# Side chains at the interface of a helical minibinder

The starting design was an 85-residue minibinder that rested its first two helices against a mobile element protein from Acetivibrio. The target sequence used here may represent just one domain of that protein.

Target: MNYGSNKKLFIRKLTAEENNELRKAIKTSTSSKTIRYAQVILASSEGMDSKKLSETYHYSQHNIAVIINAFNNEGIQCIYPKKHTGRPTTRTDNQKTQLIELTKVSPRTLGYPFNSWTLHRLKTVAIEQKIFEEISHMSVKRILDAAGEFEDV

Starting design: SERRDALRLLRLRLMMLLSKIAREMGVNVEELERLYEELERAPLRSRDLFREKEKTIEYGRRFGKFEKEIEELEREFEEFERKFQ

Structure prediction before any mutation:
Amino acid sequence: MNYGSNKKLFIRKLTAEENNELRKAIKTSTSSKTIRYAQVILASSEGMDSKKLSETYHYSQHNIAVIINAFNNEGIQCIYPKKHTGRPTTRTDNQKTQLIELTKVSPRTLGYPFNSWTLHRLKTVAIEQKIFEEISHMSVKRILDAAGEFEDV
Amino acid sequence: SERRDALRLLRLRLMMLLSKIAREMGVNVEELERLYEELERAPLRSRDLFREKEKTIEYGRRFGKFEKEIEELEREFEEFERKFQ
């Protein structure tokens, strides 16, 4: 049979981090796509061939190949749904800390034309100081609520 | 929207310069803060901000102390025009 070099598809070697993330996704994700992708990827990395994967997880062998190729090309991100609106919400601990520290200083002391913080003022100032490239006032609220240190609206 | 957020940023930067100029004129900080609160409640329109920018720059130039700040503000307004025109 004609077996071009790209017809034999297995998951590339997983890093320890990828292995851990796949196992975590299986246990904790609410997305059926994410769970099934992670199961297929993990089982393939452990040696299960496409026919057995197809039988075990109820995907066609074509769909198994799609999953394997997606992982080998894109890495772990392939298991997550693509967000329709397009903005990742991941913010670093440093960015969150800078926002929280901003609330502890009077805006007048920093030279702003107001004497108290609001969520909209914090959003605008956080962008002005380049703590975030962009952020919504609701995301500001969520960060501050999680920290438990800000009482203003 | 990205444009509305950019206008809010321009308003903030404009009012920061106006605050510096007003201190040279002896204007009470609380009065300036009340003005900012009024501007926050008003419809946010680029035409109004450009008009206020021209007035603010005119006042700042009369003191001869704010050339750097004026140049920065003009650059920010020009960047807004280029990006959102």

On binder helix 1, L12, M15 and M16 gathered around the target's Y112 and P113, while L9 lay against its E128. Binder D5 and R13 formed salt bridges with target K123 and E128, respectively. From helix 2, binder V29 touched target R108, Y36 covered P113 and F114, and E33 and E40 paired with R108 and R121.

All structures, and whether binding rose or fell, came from computation, with no measurement to confirm them. Each mutant carried one swap and was compared with the working design, meaning the best design up to that point.

## The target's P113 loop and its charged neighbours

The first mutant carried M15I, on helix 1, where the methionine had rested against target P113. The swap was predicted to diminish binding sharply, and the mutant could not be placed on the target with confidence. Isoleucine is also hydrophobic, but it is shorter and branches next to the backbone, so it may have been unable to reach the proline ring.

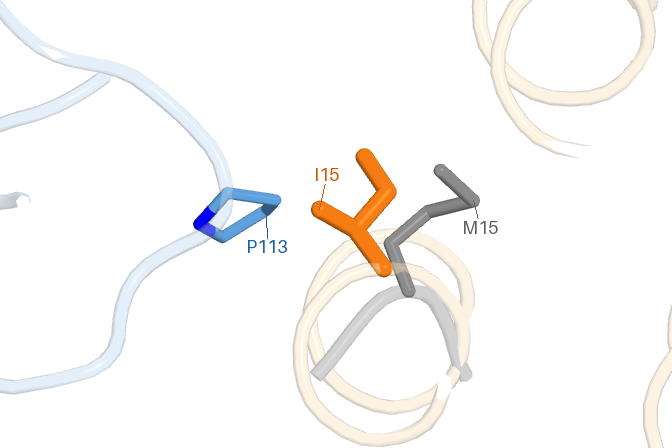
M15I beside target P113, overlaid on the earlier pose, with the old side chain in gray, the new one in orange and target residues in blue. These views use one predicted model apiece and draw its polar contacts as dashes; only those that persist from model to model count as bonds in the text.

D5S replaced the aspartate near the start of helix 1 that formed a salt bridge with target K123. The predicted effect was negative. The serine kept no lasting contact with the target, probably because a small, neutral side chain cannot replace a carboxylate as the partner of a lysine.

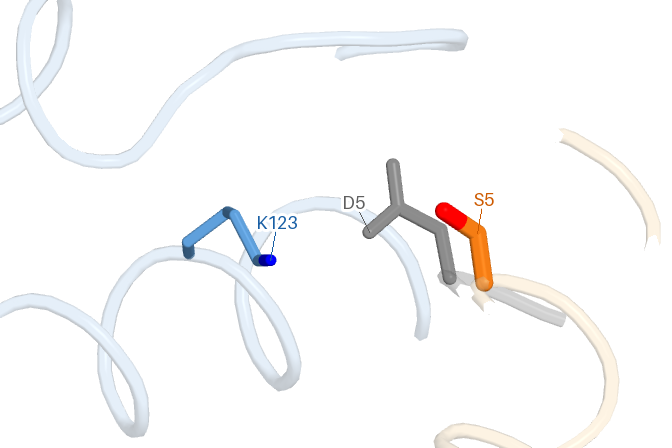
D5S shown with target K123.

L12R altered a helix 1 leucine that nestled among target Y112, P113, T124 and E128. Binding was predicted to diminish greatly, and no reliable binding arrangement emerged. Although E128 offered a possible partner for arginine, the likely cost was pushing a long, charged group into a largely nonpolar hollow.

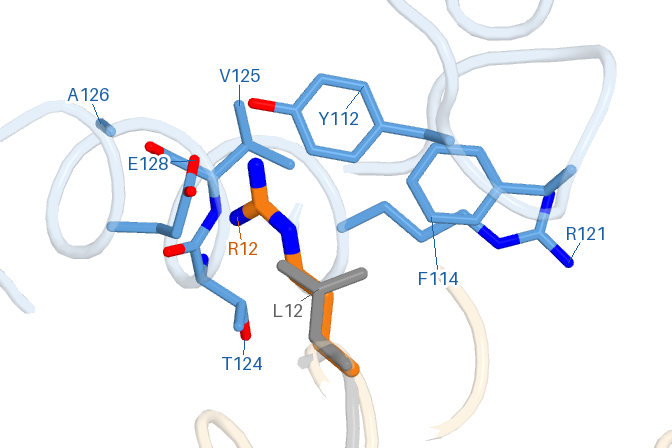
L12R overlaid on the earlier pose, among target residues including Y112, F114, T124 and E128.

On helix 2, E33F exchanged a glutamate that paired with target R108 and lay against F114 and N115. The predicted effect was strongly negative, leaving the binder's position uncertain. Phenylalanine might seem a natural neighbour for F114, but it removed the charge facing R108, and the ring evidently did not compensate.

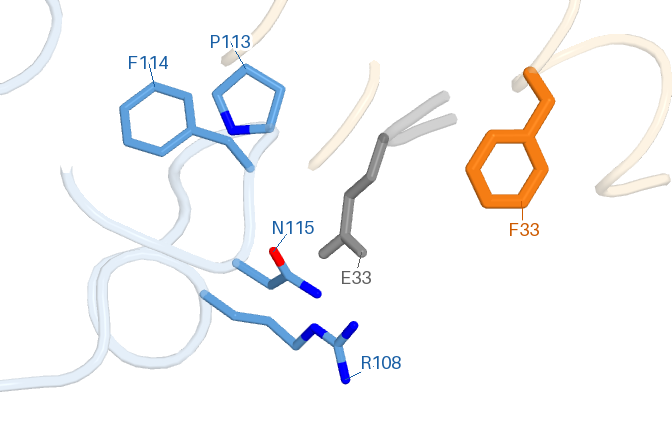
E33F overlaid on the earlier pose, with target R108, P113, F114 and N115.

L12K returned to the leucine seated between target Y112, P113, T124 and E128. This swap was predicted to diminish binding severely, with no dependable model of the complex. Lysine is slimmer than arginine, yet it presumably met the same difficulty, since a charge is costly to bury.

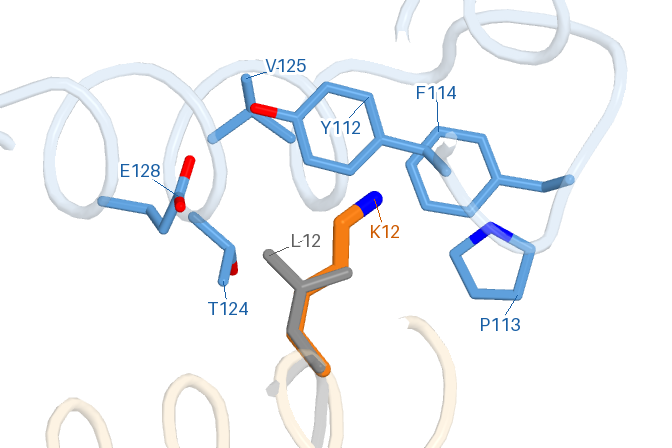
L12K overlaid on the earlier pose, with target Y112, P113, F114, T124, V125 and E128.

M15F put an aromatic ring in place of the methionine touching target P113. It was predicted to boost binding greatly, and this mutant became the working design. F15 still lay against P113, while binder E33 gained contact with that proline and lost its contact with N115. Aromatic faces stack well on proline rings, which may explain why phenylalanine suited a position where the shorter, branched isoleucine had not.

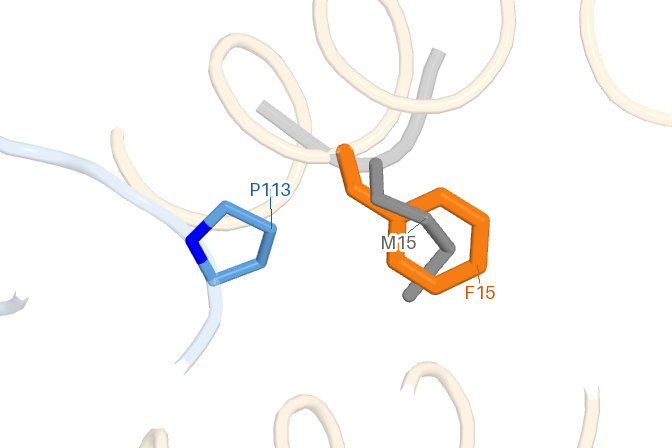
M15F shown against target P113.

With F15 in place, E40R reversed the charge of the helix 2 glutamate paired with target R121. The predicted effect was large and negative, and the model no longer settled on a trustworthy placement. An attraction had probably become a repulsion between two arginines.

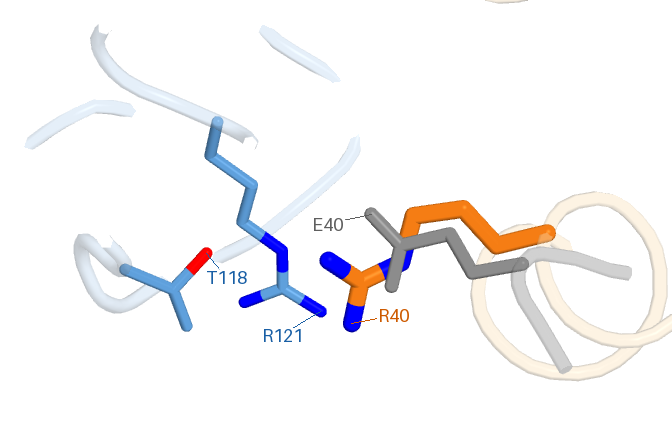
E40R overlaid on the earlier pose, near target T118 and R121.

L12A trimmed a leucine that, in the working design, touched target Y112, P113, F114, T124, V125 and E128. A steep fall in binding was predicted, with no convincing bound structure. Alanine adds no charge and favors helices, so the loss suggested that the bulk of leucine mattered too: a methyl group would leave the hollow mostly empty.

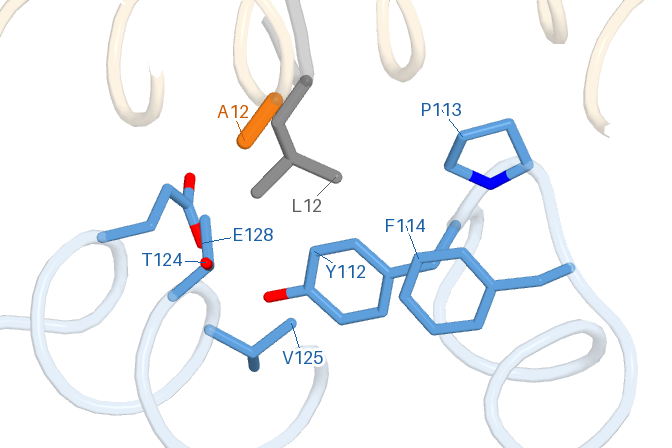
L12A overlaid on the earlier pose, surrounded by target Y112, P113, F114, T124, V125 and E128.

## The binder's second helix

Y36I replaced the tyrosine that covered target P113 and F114. The swap was predicted to diminish binding. The binder took up a different position, in which I36 touched target K27. A broad ring may have been needed to hold helix 2 over the proline and phenylalanine, a surface that isoleucine would cover less well.

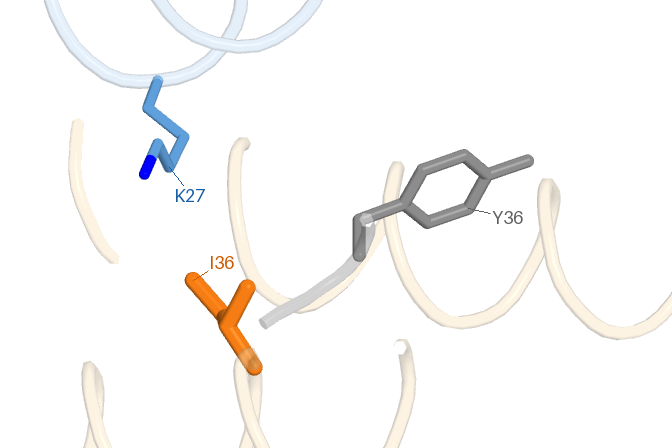
Y36I near target K27, with the old binder overlaid on the new pose.

E40M substituted a neutral, flexible side chain for the glutamate that bridged to target R121. Its predicted effect was strongly negative, and the mutant had no well-defined place on the target. Methionine brings no repelling charge, so simply losing the salt bridge appeared to be enough to unsettle the interface.

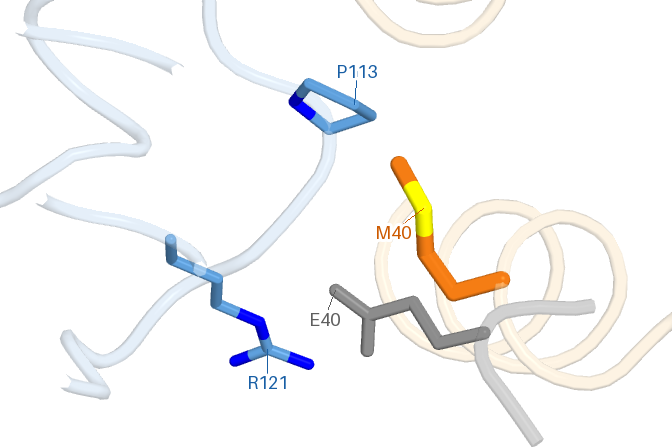
E40M overlaid on the earlier pose, with target P113 and R121.

E30Y changed a glutamate that only grazed target R108. Binding was predicted to stay about the same, and E30 was retained. The tyrosine did lie against R108, as aromatic rings often do with arginine, but a contact at the rim of the interface apparently added little.

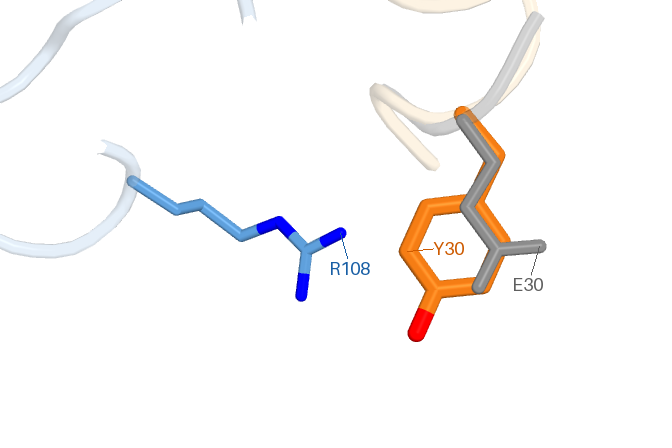
E30Y shown with target R108.

E33L altered the glutamate that paired with target R108 and now also touched P113 and F114. It was predicted to diminish binding heavily, and no credible docking arrangement was found. Leucine is much closer to glutamate in size than phenylalanine is, which pointed to the missing charge as the problem shared by both swaps.

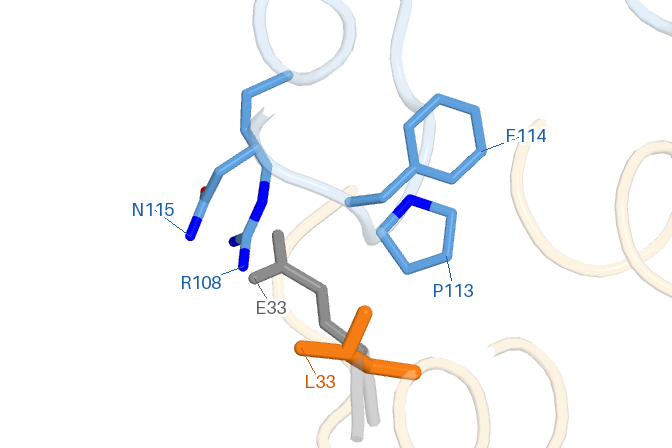
E33L shown with target R108, P113, F114 and N115.

## Around the target's E128 and R108

L9I rearranged the branching of a helix 1 side chain that rested on target T124, I127 and E128. The predicted effect was positive, and I9 joined F15 in the working design. The isoleucine kept I127 and E128 but no longer touched T124. Elsewhere, binder M16 gained contact with target G111, binder E30 formed a salt bridge with target R108, and binder R23 came close to that same arginine despite their like charges. The new shape may have let the helices settle differently, though the contacts did not reveal which change mattered.

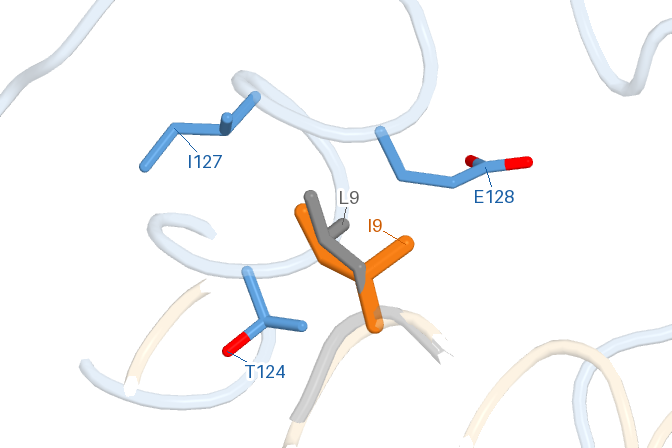
L9I with target T124, I127 and E128, the old binder overlaid on the new pose.

E33L was then tried in this new background, where the glutamate still bridged to target R108 and touched P113 and F114. The predicted effect was again strongly negative, with the binder's placement unresolved. Binder E30 had offered R108 another acidic partner in the working design, but it seemed unable to stand in for E33.

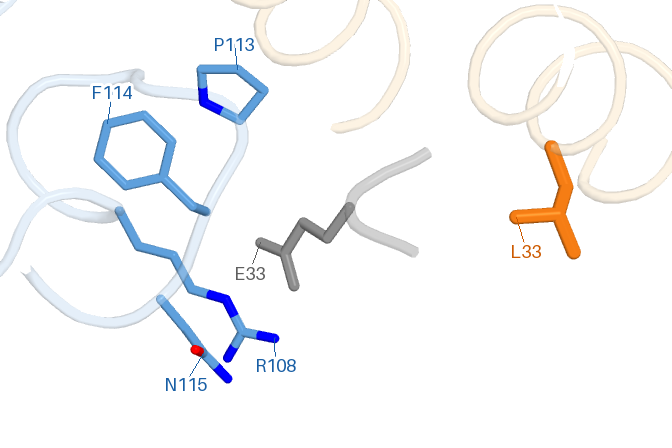
E33L overlaid on the earlier pose, beside target R108, P113, F114 and N115.

R13H replaced a helix 1 arginine that both lay along target E128 and formed a salt bridge with it. The predicted effect was essentially neutral, so R13 stayed. The histidine remained against E128 and made a hydrogen bond to it, which perhaps made up for the lost ion pair. Binder M16 lost a contact with target H58, and binder R23 was no longer close to target R108.

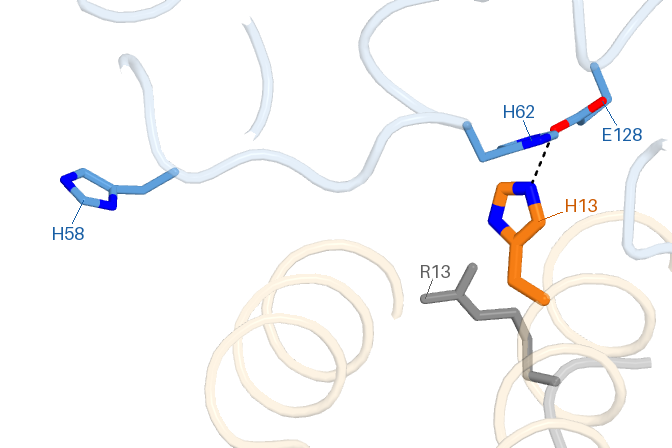
R13H shown with target H58, H62 and E128.

L12F enlarged the leucine lodged among target Y112, P113, F114 and E128. The swap was predicted to diminish binding drastically, and the complex could not be modelled with assurance. The rigid ring was probably too large or the wrong shape. Together with the charged and smaller replacements, it suggested a hollow closely matched to leucine.

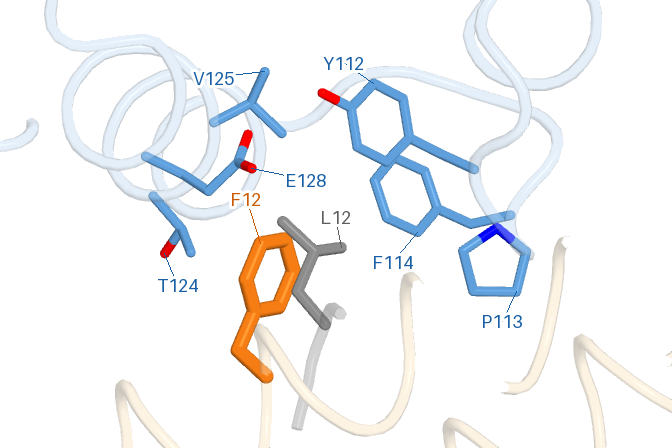
L12F shown with target Y112, P113, F114, T124, V125 and E128.

E30L removed the helix 2 glutamate that by now formed a salt bridge with target R108. Little change in binding was predicted, and the working design was kept. The leucine merely brushed R108, while binder M16 again lost target H58 and binder R23 again drew away from R108. The E30 bridge thus looked dispensable, so it was unlikely to explain the gain from L9I on its own.

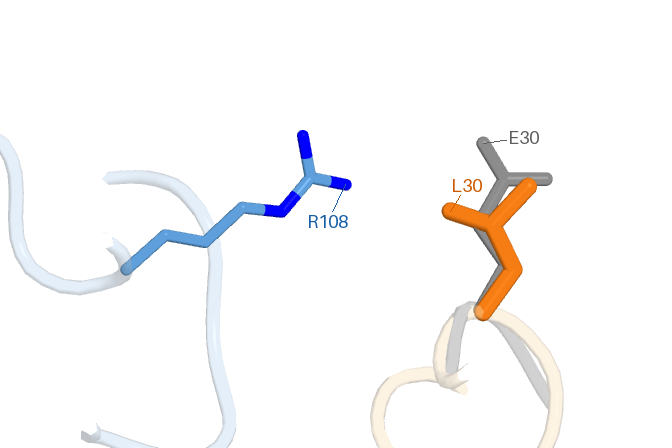
E30L shown with target R108.

## Helix 2 opposite the target's R121 and F114

E40L exchanged the glutamate that leaned on target R121 and paired with its charge. The predicted effect was large and negative. The binder shifted to another position, where L40 made only glancing contact with the target's own R23. Like arginine and methionine, leucine offered R121 no negative charge, which supported the reading that this salt bridge helped fix the binder in place.

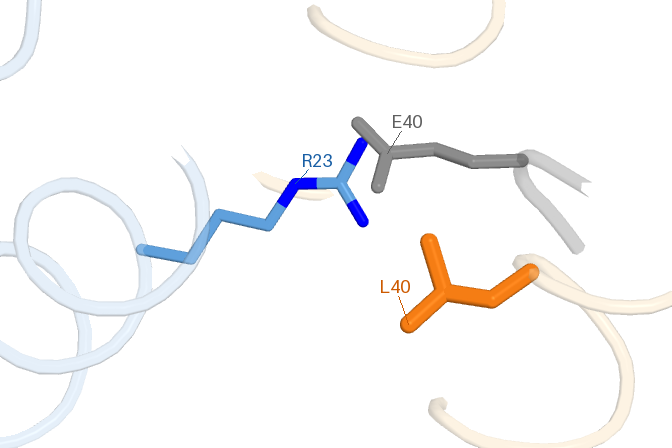
E40L near target R23, with the old binder overlaid on the new pose.

Y36V put a small, branched residue in place of the tyrosine lying over target P113 and F114. It was predicted to diminish binding. The binder again sat differently, and the valine had no persistent contact with the target. As with isoleucine, hydrophobic character alone seemed a poor substitute for the reach and flat face of tyrosine.

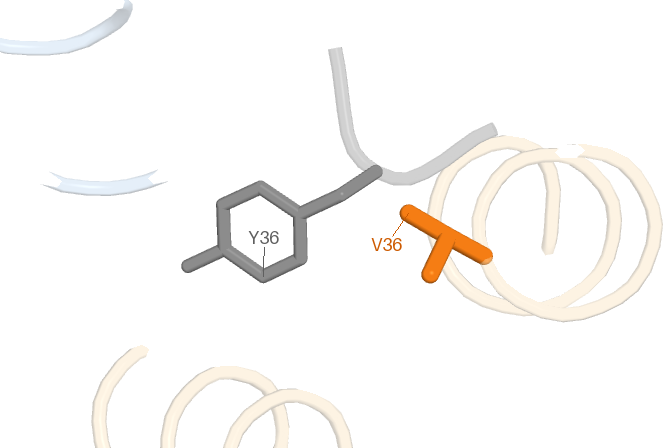
Y36V with the old binder overlaid on the new pose, and no target residue near enough to be drawn.

## What this target wants from a binder

The best design overall combined M15F and L9I. It was predicted to bind far better than the starting design, and its interface was modelled with confidence.

Final design: SERRDALRILRLRLFMLLSKIAREMGVNVEELERLYEELERAPLRSRDLFREKEKTIEYGRRFGKFEKEIEELEREFEEFERKFQ

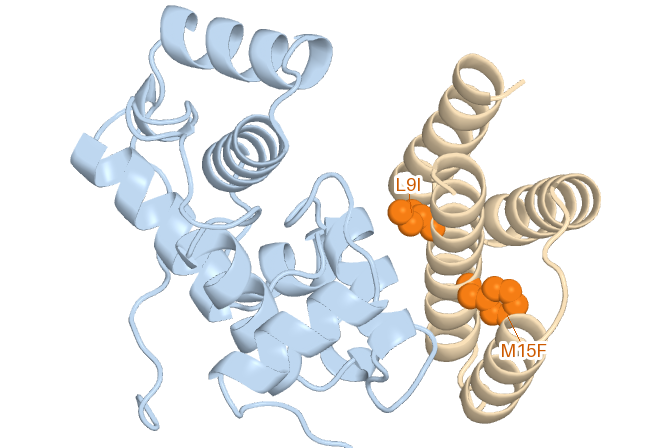
The final complex, with the target in pale blue, the binder in pale orange and the side chains that differ from the start as orange spheres.

The predictions favored a closely fitted nonpolar core around the target's Y112, P113 and F114. Binder position 12 called for leucine, since charged, smaller and aromatic replacements all brought large predicted losses. Aromatic rings were preferred beside P113, with phenylalanine at binder position 15 and tyrosine at 36. Side chains branched next to the backbone fared poorly at both, yet isoleucine improved on leucine at position 9, against target I127 and E128. The preferred shape depended on the local surface.

Around that core, the predictions favored acidic binder residues facing the target's positive charges: E33 opposite R108, E40 opposite R121 and, with less at stake, D5 opposite K123. Other polar contacts were more forgiving, as binder position 13 accepted histidine and position 30 accepted tyrosine or leucine with little predicted change. The swaps to avoid were those that changed the fit at position 12, traded the rings at 15 or 36 for short branched side chains, or removed the negative charge at 5, 33 or 40.